Computed lessons from redesigning a nanobody against a prophage protein

Target, prophage protein: MYVKGKTVVNQLNFLASEKVTSFTQTVDNTNYNVQTDDLGHKIIPAGTIYPTNDAKAIGVTYNEVDVTNGKQPVAVIQEGWVLGQRLPVAPSADAIKAMTAIHFKDIDALTAAQDGQV
Starting nanobody, numbered sequentially along the chain shown: QVQLQESGGGLVQAGGSLRLSCAASGNISSNYLAGWYRQAPGKERELVAGINSDGRTDYADSVKGRFTISRDNAKNTVYLQMNSLKPEDTAVYYCAVLDFHTLRPGEAYLYWGQGTQVTVSS

Computed backbone of the complex, before any changes:
Amino acid sequence: MYVKGKTVVNQLNFLASEKVTSFTQTVDNTNYNVQTDDLGHKIIPAGTIYPTNDAKAIGVTYNEVDVTNGKQPVAVIQEGWVLGQRLPVAPSADAIKAMTAIHFKDIDALTAAQDGQV
Amino acid sequence: QVQLQESGGGLVQAGGSLRLSCAASGNISSNYLAGWYRQAPGKERELVAGINSDGRTDYADSVKGRFTISRDNAKNTVYLQMNSLKPEDTAVYYCAVLDFHTLRPGEAYLYWGQGTQVTVSS
Repeated sequence: MYVKGKTVVNQLNFLASEKVTSFTQTVDNTNYNVQTDDLGHKIIPAGTIYPTNDAKAIGVTYNEVDVTNGKQPVAVIQEGWVLGQRLPVAPSADAIKAMTAIHFKDIDALTAAQDGQV
Repeated sequence: QVQLQESGGGLVQAGGSLRLSCAASGNISSNYLAGWYRQAPGKERELVAGINSDGRTDYADSVKGRFTISRDNAKNTVYLQMNSLKPEDTAVYYCAVLDFHTLRPGEAYLYWGQGTQVTVSS
């Protein structure tokens, strides 16, 4: 396991509540949100909209996962309260609509950002 | 530290049944996700069945109706009941557990078993 320059974190910054419902899913290095770290590892950050950021979205990843060597298990939050503007990639309108059990506490700000108010 | 021990694999005729067990030892929480993966020769490892902390399950389409995942929280053991086995179910089966760190939110500890061979002969 690699975590670049890991600092002890107090809490996930994108959760508005610690009460979540998660399922095991599988991710790999073909995921749209794979990042390459300073050591060349392929990392999918926590808070990734899964499996894709569109109408197929079912949830948000709970944990960071190293997929350098292929398929790995990941916990996917399928019910809970989330701050969408704190996710590594902002949720699309279609993803928000598809994830009916994910509640975005920042929905007004998130919707304003999607309307092009930059 | 958590260790996973799989058992129950072996050779079985097509149409037969096997029951895999995955016993977790060490300090595992009550809030873990578990799954069974399999890897056939020349294929990538795939999720076969998963079970979450409240007992809800999910299955790959290829095993739906034939395989049942369950858990016994008192024993920290996860089971895979495999019925109506087919030669294409031949693989090494791996137990995986995602255990959540109570002091570091957003981290999960991933544990793998060593794998158990399932061979289904025609």
Every structure here, and the direction of every binding change, is a computer prediction that no measurement has confirmed.

1. Q: I'm planning to introduce Leu33 to Trp and Asp58 to Tyr into the starting design. What happens to binding?
A: Binding decreases, by a large predicted margin, so the starting design remains the incumbent, the one each new design is built on and compared with. Leu33, in CDR1, packs on the target's Ser22, Phe23 and Ala75, while Asp58, in CDR2, only grazes its Gln25. The model finds no reliable placement for the double variant, so its new contacts can't be read. Trp is much larger than Leu and may not fit the space Leu33 fills, but the pair was tested together and neither replacement can be blamed alone.

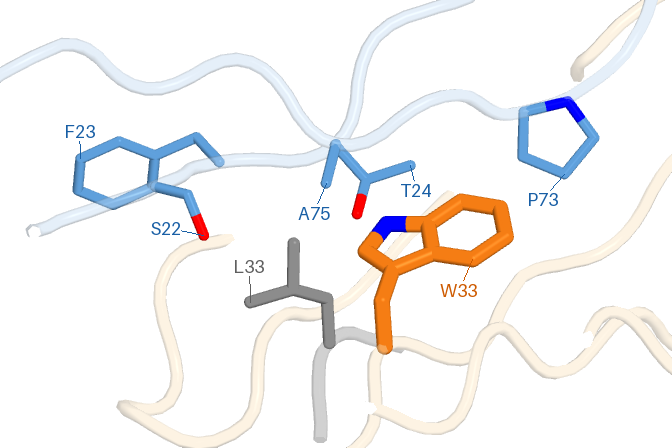
Leu33 to Trp, with the old side chain in gray, the new one in orange and the target's Ser22, Phe23, Thr24, Pro73 and Ala75 in blue. In every panel, a dashed line is a polar contact in that particular model; a bond that most other predictions lack is treated as absent in the text.

2. Q: Are Asp54 to Ser and Gly106 to Leu something I'd regret ordering, binding-wise?
A: Probably; predicted binding gets far worse, and the incumbent stays. Asp54, in CDR2, hardly reaches the target's Thr21. Gly106, in CDR3, lightly touches Leu12, Tyr62, Asn63 and Glu64. The variant again has no dependable modelled pose. One possible reason is that a Leu side chain crowds a spot where Gly has none, though this pair can't separate the two positions.

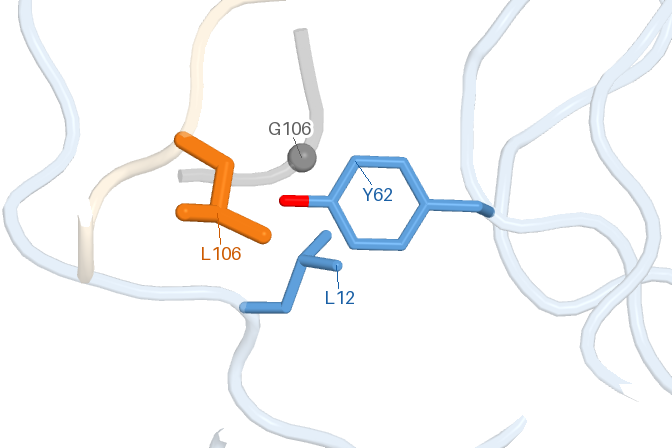
Gly106 to Leu, laid onto the earlier design's pose, near the target's Leu12 and Tyr62.

3. Q: Characterise the binding outcome of Leu98 to Glu with Glu107 to Leu.
A: Impaired binding, and severely so by prediction; the incumbent is unchanged. In CDR3, Leu98 packs on the target's Pro73, Val74 and Ala75, and Glu107 brushes Tyr62. No trustworthy pose emerges for the variant. The likeliest inference is that a charged Glu is a poor substitute for Leu against such a nonpolar surface, but the change at 107 came along with it.

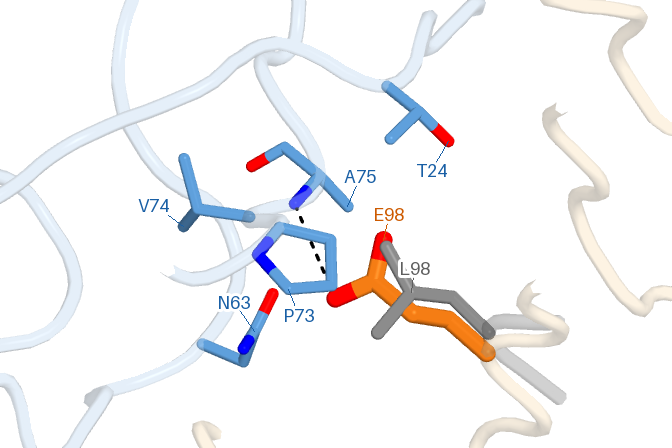
Leu98 to Glu, near the target's Thr24, Asn63, Pro73, Val74 and Ala75.

4. Q: Hey, Asn52 to Leu plus Arg56 to Ile: good idea or bad idea for binding?
A: Bad idea; predicted binding drops a long way and the incumbent holds its place. Both residues sit in CDR2. The Asn52 side chain hydrogen-bonds to the backbone of the target's Ser22 and packs on Phe23, and Arg56 packs on Thr21 and Phe23. The variant's pose can't be trusted. Leu cannot make the hydrogen bond that Asn52 makes, which may be part of the cost; the share due to Ile56 is unknown.

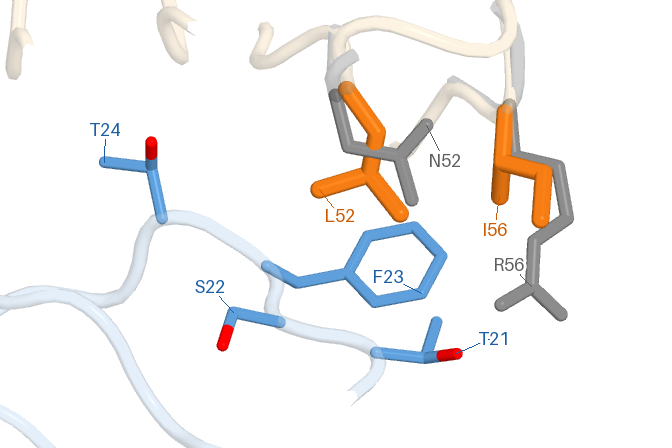
Asn52 to Leu and Arg56 to Ile, laid onto the earlier design's pose, near the target's Thr21, Ser22, Phe23 and Thr24.

5. Q: I'm planning to introduce Ala96 to Ser. What happens to binding?
A: Binding increases, by a large predicted margin, and the design with Ser96 becomes the incumbent. Position 96, at the start of CDR3, lightly touches the target's Pro73 before the replacement and does the same after it. The listed contacts therefore don't explain the size of the gain.

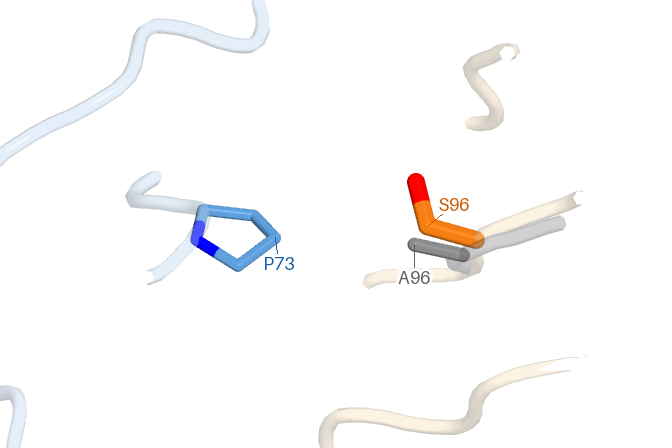
Ala96 to Ser, near the target's Pro73.

6. Q: Is Leu98 to Phe something I'd regret ordering, binding-wise?
A: Probably; predicted binding gets far worse, and the Ser96 design remains the incumbent. Phe98 keeps the packing on the target's Pro73, Val74 and Ala75 and adds Thr24, while Asn52 gains packing on Phe23. Against that, the binder's Tyr37 loses its hydrogen bond to Thr26. More contact at 98 is evidently not enough; the larger ring may disturb how its neighbours sit.

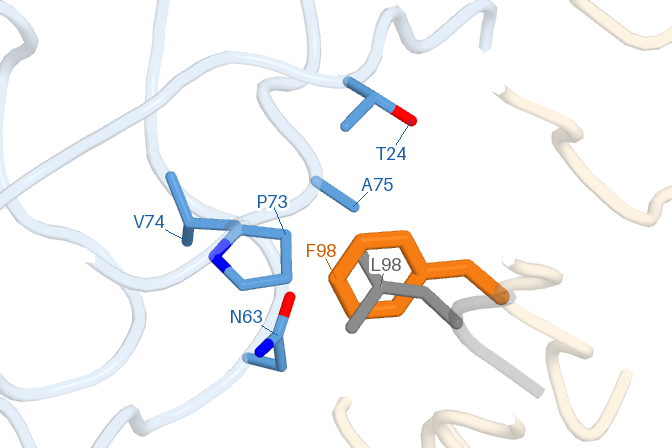
Leu98 to Phe, near the target's Thr24, Asn63, Pro73, Val74 and Ala75.

7. Q: Characterise the binding outcome of Leu98 to Ile with Glu107 to Tyr.
A: Improved binding, by prediction, and both replacements are carried forward in a new incumbent. Ile98 packs on the same Pro73, Val74 and Ala75 as Leu98 did. Tyr107 now packs on the target's Gln11, where Glu107 only skimmed Gln11, Tyr62 and Asn63. Elsewhere Tyr37 packs on Thr26 and Trp112 hydrogen-bonds to Gln72, but Pro105 loses Leu12 and the binder's Glu44 comes near the like-charged Asp28. The broad aromatic side chain of Tyr107 may help, though the pair doesn't show which replacement matters.

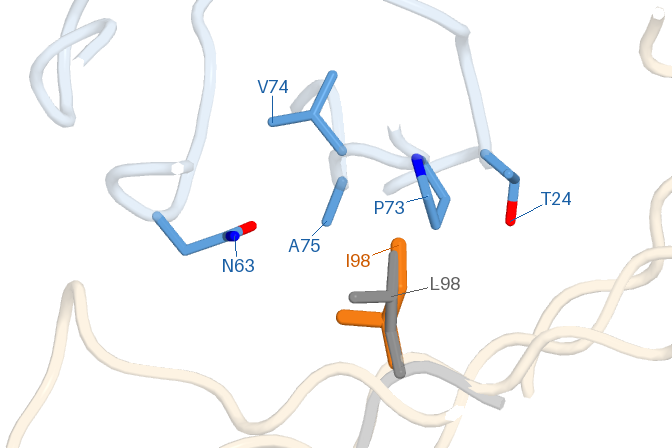
Leu98 to Ile, near the target's Thr24, Asn63, Pro73, Val74 and Ala75.

8. Q: Hey, Leu33 to Trp together with Ile98 back to Leu: good idea or bad idea for binding?
A: Bad idea; predicted binding drops sharply and the incumbent keeps Leu33 and Ile98. Those two side chains pack side by side on the target, Leu33 on Ser22, Phe23 and Ala75, and Ile98 on Pro73, Val74 and Ala75. The variant gets no reliable pose. Trp33 has now accompanied two large losses, which fits the idea that it is too bulky here, but each time it had a partner.

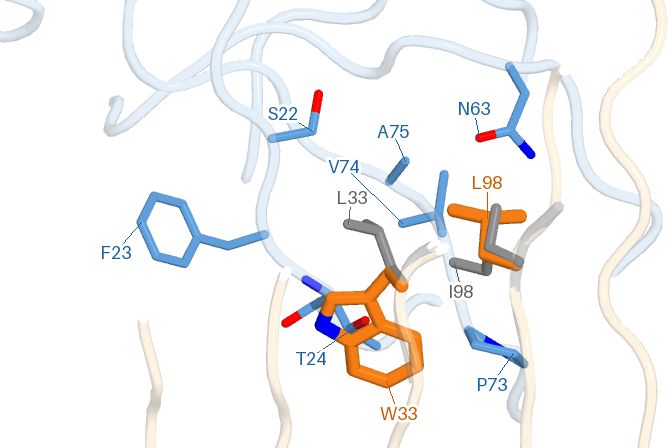
Leu33 to Trp and Ile98 to Leu, laid onto the earlier design's pose, near the target's Ser22, Phe23, Thr24, Asn63, Pro73, Val74 and Ala75.

9. Q: I'm planning to introduce Pro105 to Asn and Tyr107 to Asp. What happens to binding?
A: Binding decreases, with a large predicted loss, and the incumbent stands. Asn105 packs on the target's Asn13, where Pro105 merely brushed Asn13, Leu15 and Tyr62. Asp107 gives up Tyr107's packing on Gln11 and just touches Tyr62. Tyr109 picks up Lys6. Losing the large aromatic side chain at 107 may outweigh the small gains, though the two replacements can't be told apart.

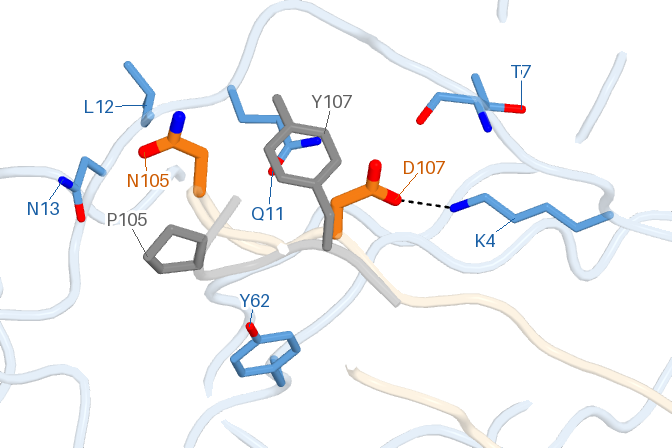
Pro105 to Asn and Tyr107 to Asp, with the old binder laid onto the new pose, near the target's Lys4, Thr7, Gln11, Leu12, Asn13 and Tyr62.

10. Q: Is Asp54 to Ser something I'd regret ordering, binding-wise?
A: Not really; predicted binding is about the same, so the incumbent keeps Asp54. Asp54 only grazes the target's Thr21, and Ser54 has no lasting contact at all. The close approach of Glu44 to the target's Asp28 also disappears. A residue that contributes so little contact probably has little to lose.

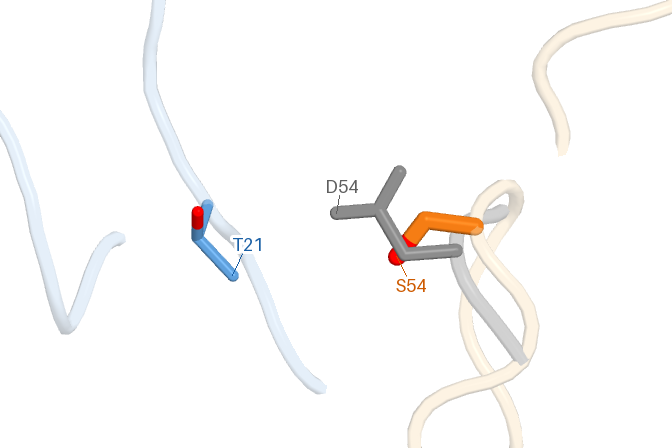
Asp54 to Ser, near the target's Thr21.

11. Q: Characterise the binding outcome of Leu33 to Val with Arg104 to Gln.
A: Impaired binding, heavily so by prediction, and the incumbent is retained. Val33 still packs on the target's Ser22 but loses Phe23 and Ala75. Gln104 gains a hydrogen bond from its backbone to Tyr62, and Tyr37 and Leu47 find new contacts around Thr24 and Gln25. Meanwhile Asn52 loses its hydrogen bond to Ser22, and Trp112 loses the one to Gln72. The shorter Val may simply fill less of the space under Leu33, but the change at 104 clouds the verdict.

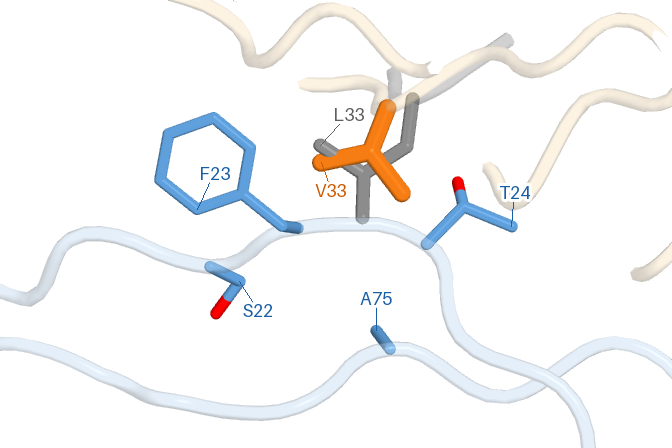
Leu33 to Val, near the target's Ser22, Phe23, Thr24 and Ala75.

12. Q: Hey, Phe100 to Trp: good idea or bad idea for binding?
A: Bad idea; binding is predicted to drop, plainly though not drastically, and the incumbent keeps Phe100. This CDR3 residue packs on the target's Tyr62 and Ala75 in either form. Tyr107 even gains packing on Glu64, and Glu44 moves away from Asp28. The contacts don't account for the loss; a slightly poorer fit for the larger Trp is only a guess.

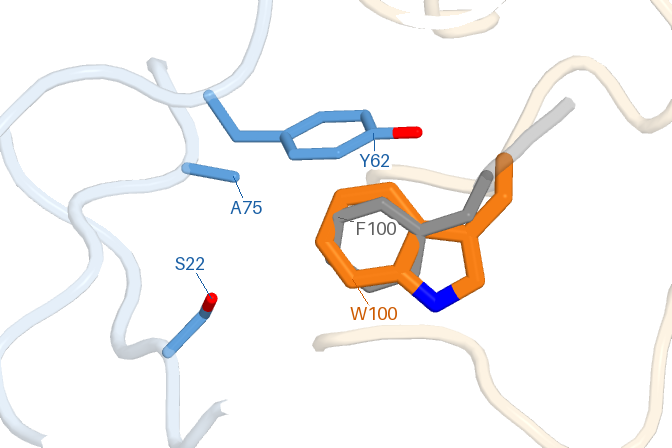
Phe100 to Trp, near the target's Ser22, Tyr62 and Ala75.

13. Q: I'm planning to introduce Gly106 to Asn and Leu110 to Lys. What happens to binding?
A: Binding decreases, by a wide predicted margin, with no change of incumbent. Gly106 hydrogen-bonds through its backbone to the target's Tyr62, and Leu110 packs on Pro73. The variant has no dependable pose. Putting a charged Lys where Leu meets a nonpolar Pro is a plausible cost, but Asn106 may share the blame.

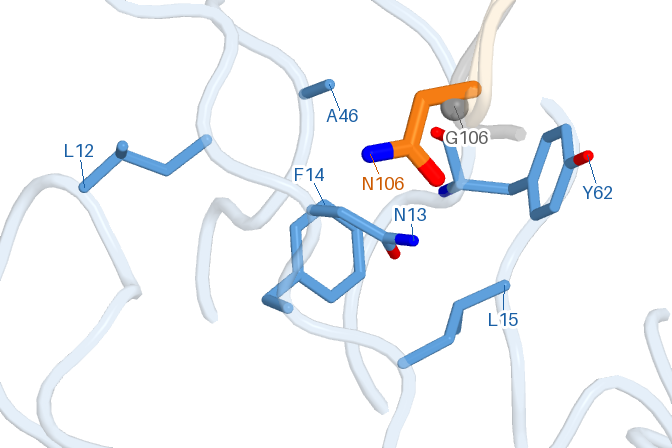
Gly106 to Asn, laid onto the earlier design's pose, near the target's Leu12, Asn13, Phe14, Leu15, Ala46 and Tyr62.

14. Q: Are Gly106 to Phe and Tyr109 to Asn something I'd regret ordering, binding-wise?
A: No, the pair is predicted to improve binding, and both replacements enter the new incumbent. Phe106 packs on the target's Gln11, Asn13, Phe14, Leu15, Ala46 and Tyr62. Its backbone keeps the hydrogen bond to Tyr62 and adds one to the backbone of Glu64. Tyr107 trades Gln11 for packing on Glu64 and a side-chain hydrogen bond to the backbone of Met1, and Arg56 packs on Thr21. Position 109 has no steady contact before or after. The large aromatic side chain at 106 looks like the likelier source of the gain, though no test separates it from Asn109.

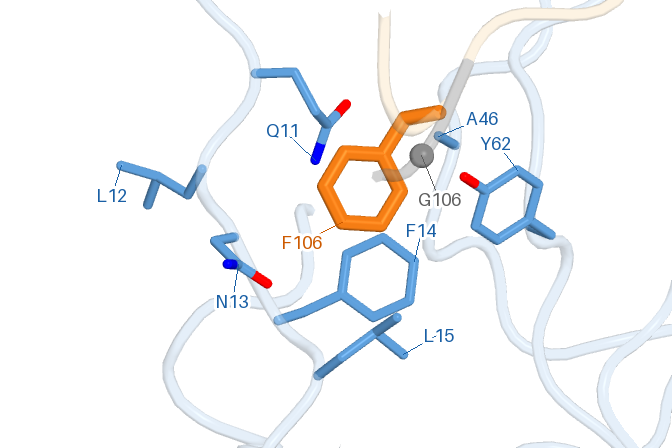
Gly106 to Phe, near the target's Gln11, Leu12, Asn13, Phe14, Leu15, Ala46 and Tyr62.

15. Q: Characterise the binding outcome of Arg56 to Glu with Tyr107 to Lys.
A: Unchanged binding, or nearly so, by prediction; the incumbent stays. Arg56 packs on the target's Thr21 and Phe23 and forms a salt bridge with Glu79; Glu56 keeps only Phe23. Lys107 gives up Tyr107's contacts with Met1 but still packs on Glu64 and forms a salt bridge with it. Asp58 also gains packing on Phe23. One salt bridge is lost and another gained, which may be why the totals come out level.

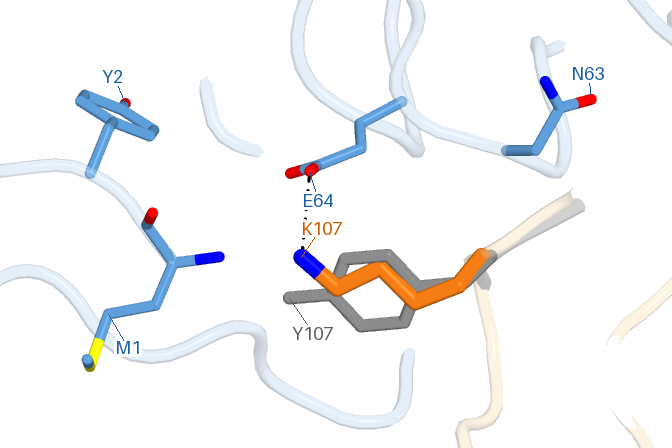
Tyr107 to Lys, near the target's Met1, Tyr2, Asn63 and Glu64.

16. Q: Hey, Leu33 to Lys: good idea or bad idea for binding?
A: Bad idea; predicted binding falls a long way, and Leu33 stays in the incumbent. Leu33 packs on the target's Ser22, Phe23 and Ala75, and the Lys variant gets no reliable pose. This replacement was made alone, so the loss belongs to it. A positive charge is probably unwelcome where Leu packs against Phe and Ala.

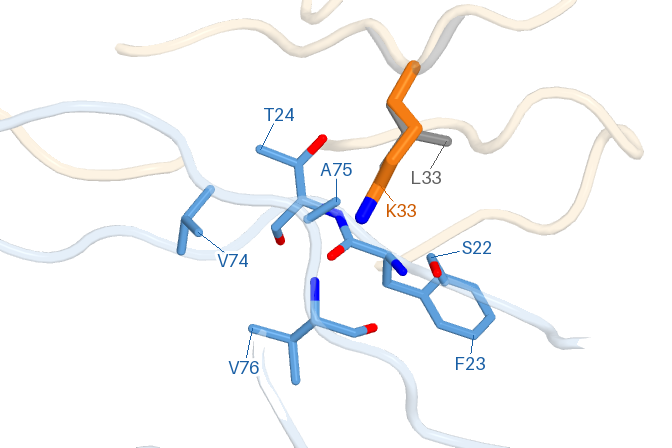
Leu33 to Lys, laid onto the earlier design's pose, near the target's Ser22, Phe23, Thr24, Val74, Ala75 and Val76.

17. Q: I'm planning to introduce Pro105 to Met and Phe106 to Ala. What happens to binding?
A: Binding decreases, and the predicted loss is large; the incumbent is kept. Met105 packs on the target's Gln11, but Ala106 only skims Val9, Ala46, Tyr62, Asn63 and Glu64, without Phe106's packing or backbone hydrogen bonds. Tyr107 also loses Met1 and Glu64, and Leu110 loses Val65. Ala is probably too small to replace Phe at 106, with the caveat that 105 changed too.

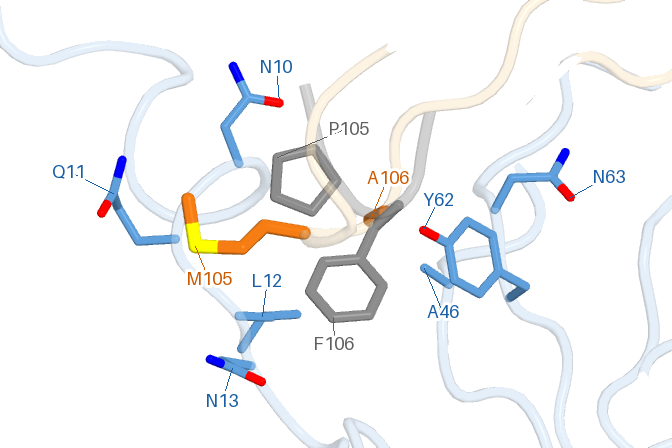
Pro105 to Met and Phe106 to Ala, near the target's Asn10, Gln11, Leu12, Asn13, Ala46, Tyr62 and Asn63.

18. Q: Are Leu33 to Asn and Tyr107 to Ser something I'd regret ordering, binding-wise?
A: Not really; binding is predicted to be about the same, and the incumbent stays as it is. Asn33 swaps Leu33's packing for a hydrogen bond to the target's Ser22. Ser107 merely brushes Tyr62 and Asn63, without Tyr107's contacts to Met1 and Glu64. The new hydrogen bond may repay some of the lost packing, though the pair hides what each replacement does.

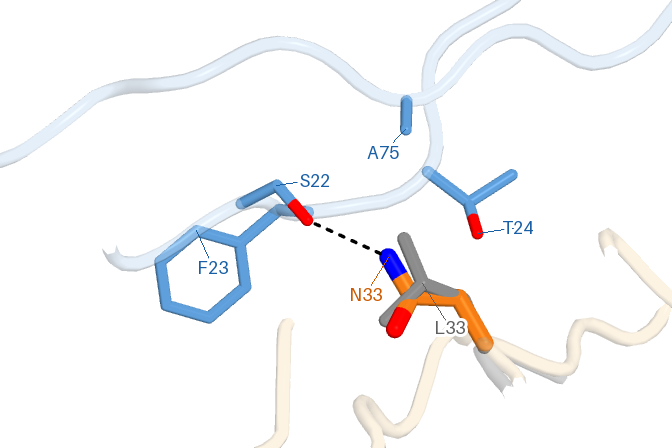
Leu33 to Asn, near the target's Ser22, Phe23, Thr24 and Ala75.

19. Q: Characterise the binding outcome of Phe106 to Val with Tyr107 to Gly.
A: Impaired binding, to a large predicted extent, so the incumbent survives. Val106 packs only on the target's Tyr62 and lacks Phe106's backbone hydrogen bonds, and Gly107 just touches that same Tyr62. Leu47 gains Gln25, while Leu110 loses Val65. Val probably covers too little of the surface that Phe106 reaches, although the loss of Tyr107 came with it.

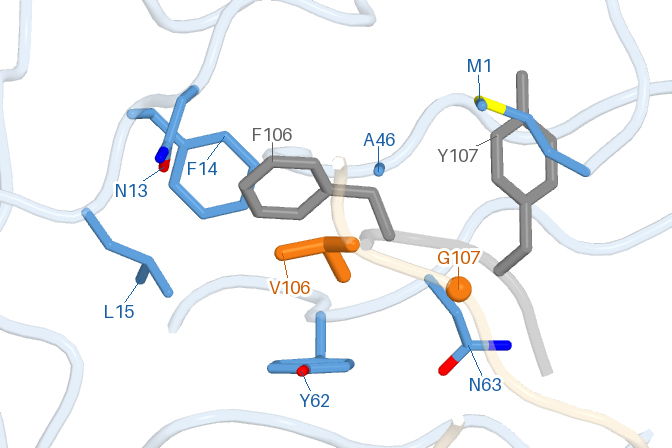
Phe106 to Val and Tyr107 to Gly, near the target's Met1, Asn13, Phe14, Leu15, Ala46, Tyr62 and Asn63.

The best design overall is the incumbent from the fourteenth trial, carrying Ser96, Ile98, Phe106, Tyr107 and Asn109, and it is predicted to bind far better than the starting nanobody.
Best design: QVQLQESGGGLVQAGGSLRLSCAASGNISSNYLAGWYRQAPGKERELVAGINSDGRTDYADSVKGRFTISRDNAKNTVYLQMNSLKPEDTAVYYCSVIDFHTLRPFYANLYWGQGTQVTVSS

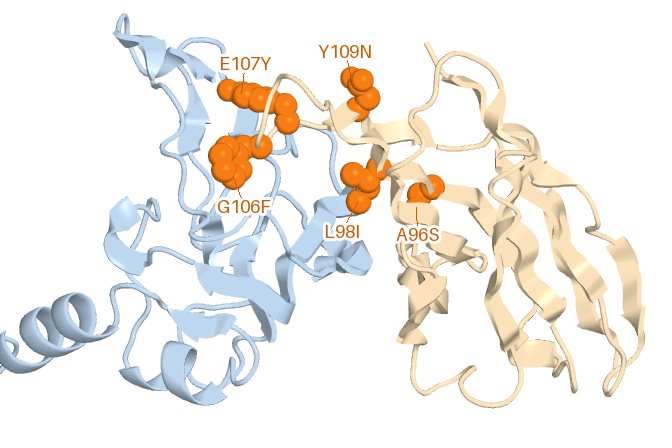
The whole final complex, with the target in pale blue, the binder in pale orange and the side chains that differ from the start as orange spheres.

What this target wants from a binder

The predictions favor a mostly nonpolar CDR3 with a well-fitted CDR1 and CDR2 beside it. At 98, a branched aliphatic side chain, Leu or Ile, suits the target's Pro73, Val74 and Ala75; Phe alone is costly, and Glu fails in a pair. At 106, Phe spans the target from Gln11 to Tyr62, and every design with Leu, Asn, Ala or Val there does far worse, always with a second change. Position 100 prefers Phe to Trp, and 110 is best left as Leu, since Lys appears only in a failing pair.

At 33, keep Leu by default. Lys is clearly harmful, Trp and Val appear only in poor pairs, and Asn is tolerated alongside Ser107. In CDR2, Asn52 and Arg56 are worth keeping together, though Glu56 is tolerated when Lys107 accompanies it.

Position 107 is more forgiving: Tyr, Lys and Ser all appear in designs of similar predicted strength, while Asp and Gly appear only in losing pairs. Position 54 matters little. Ser96 is strongly favored for reasons the contacts don't reveal. Above all, avoid charge at 33 and extra bulk at 98, and don't assume that more contact means better predicted binding.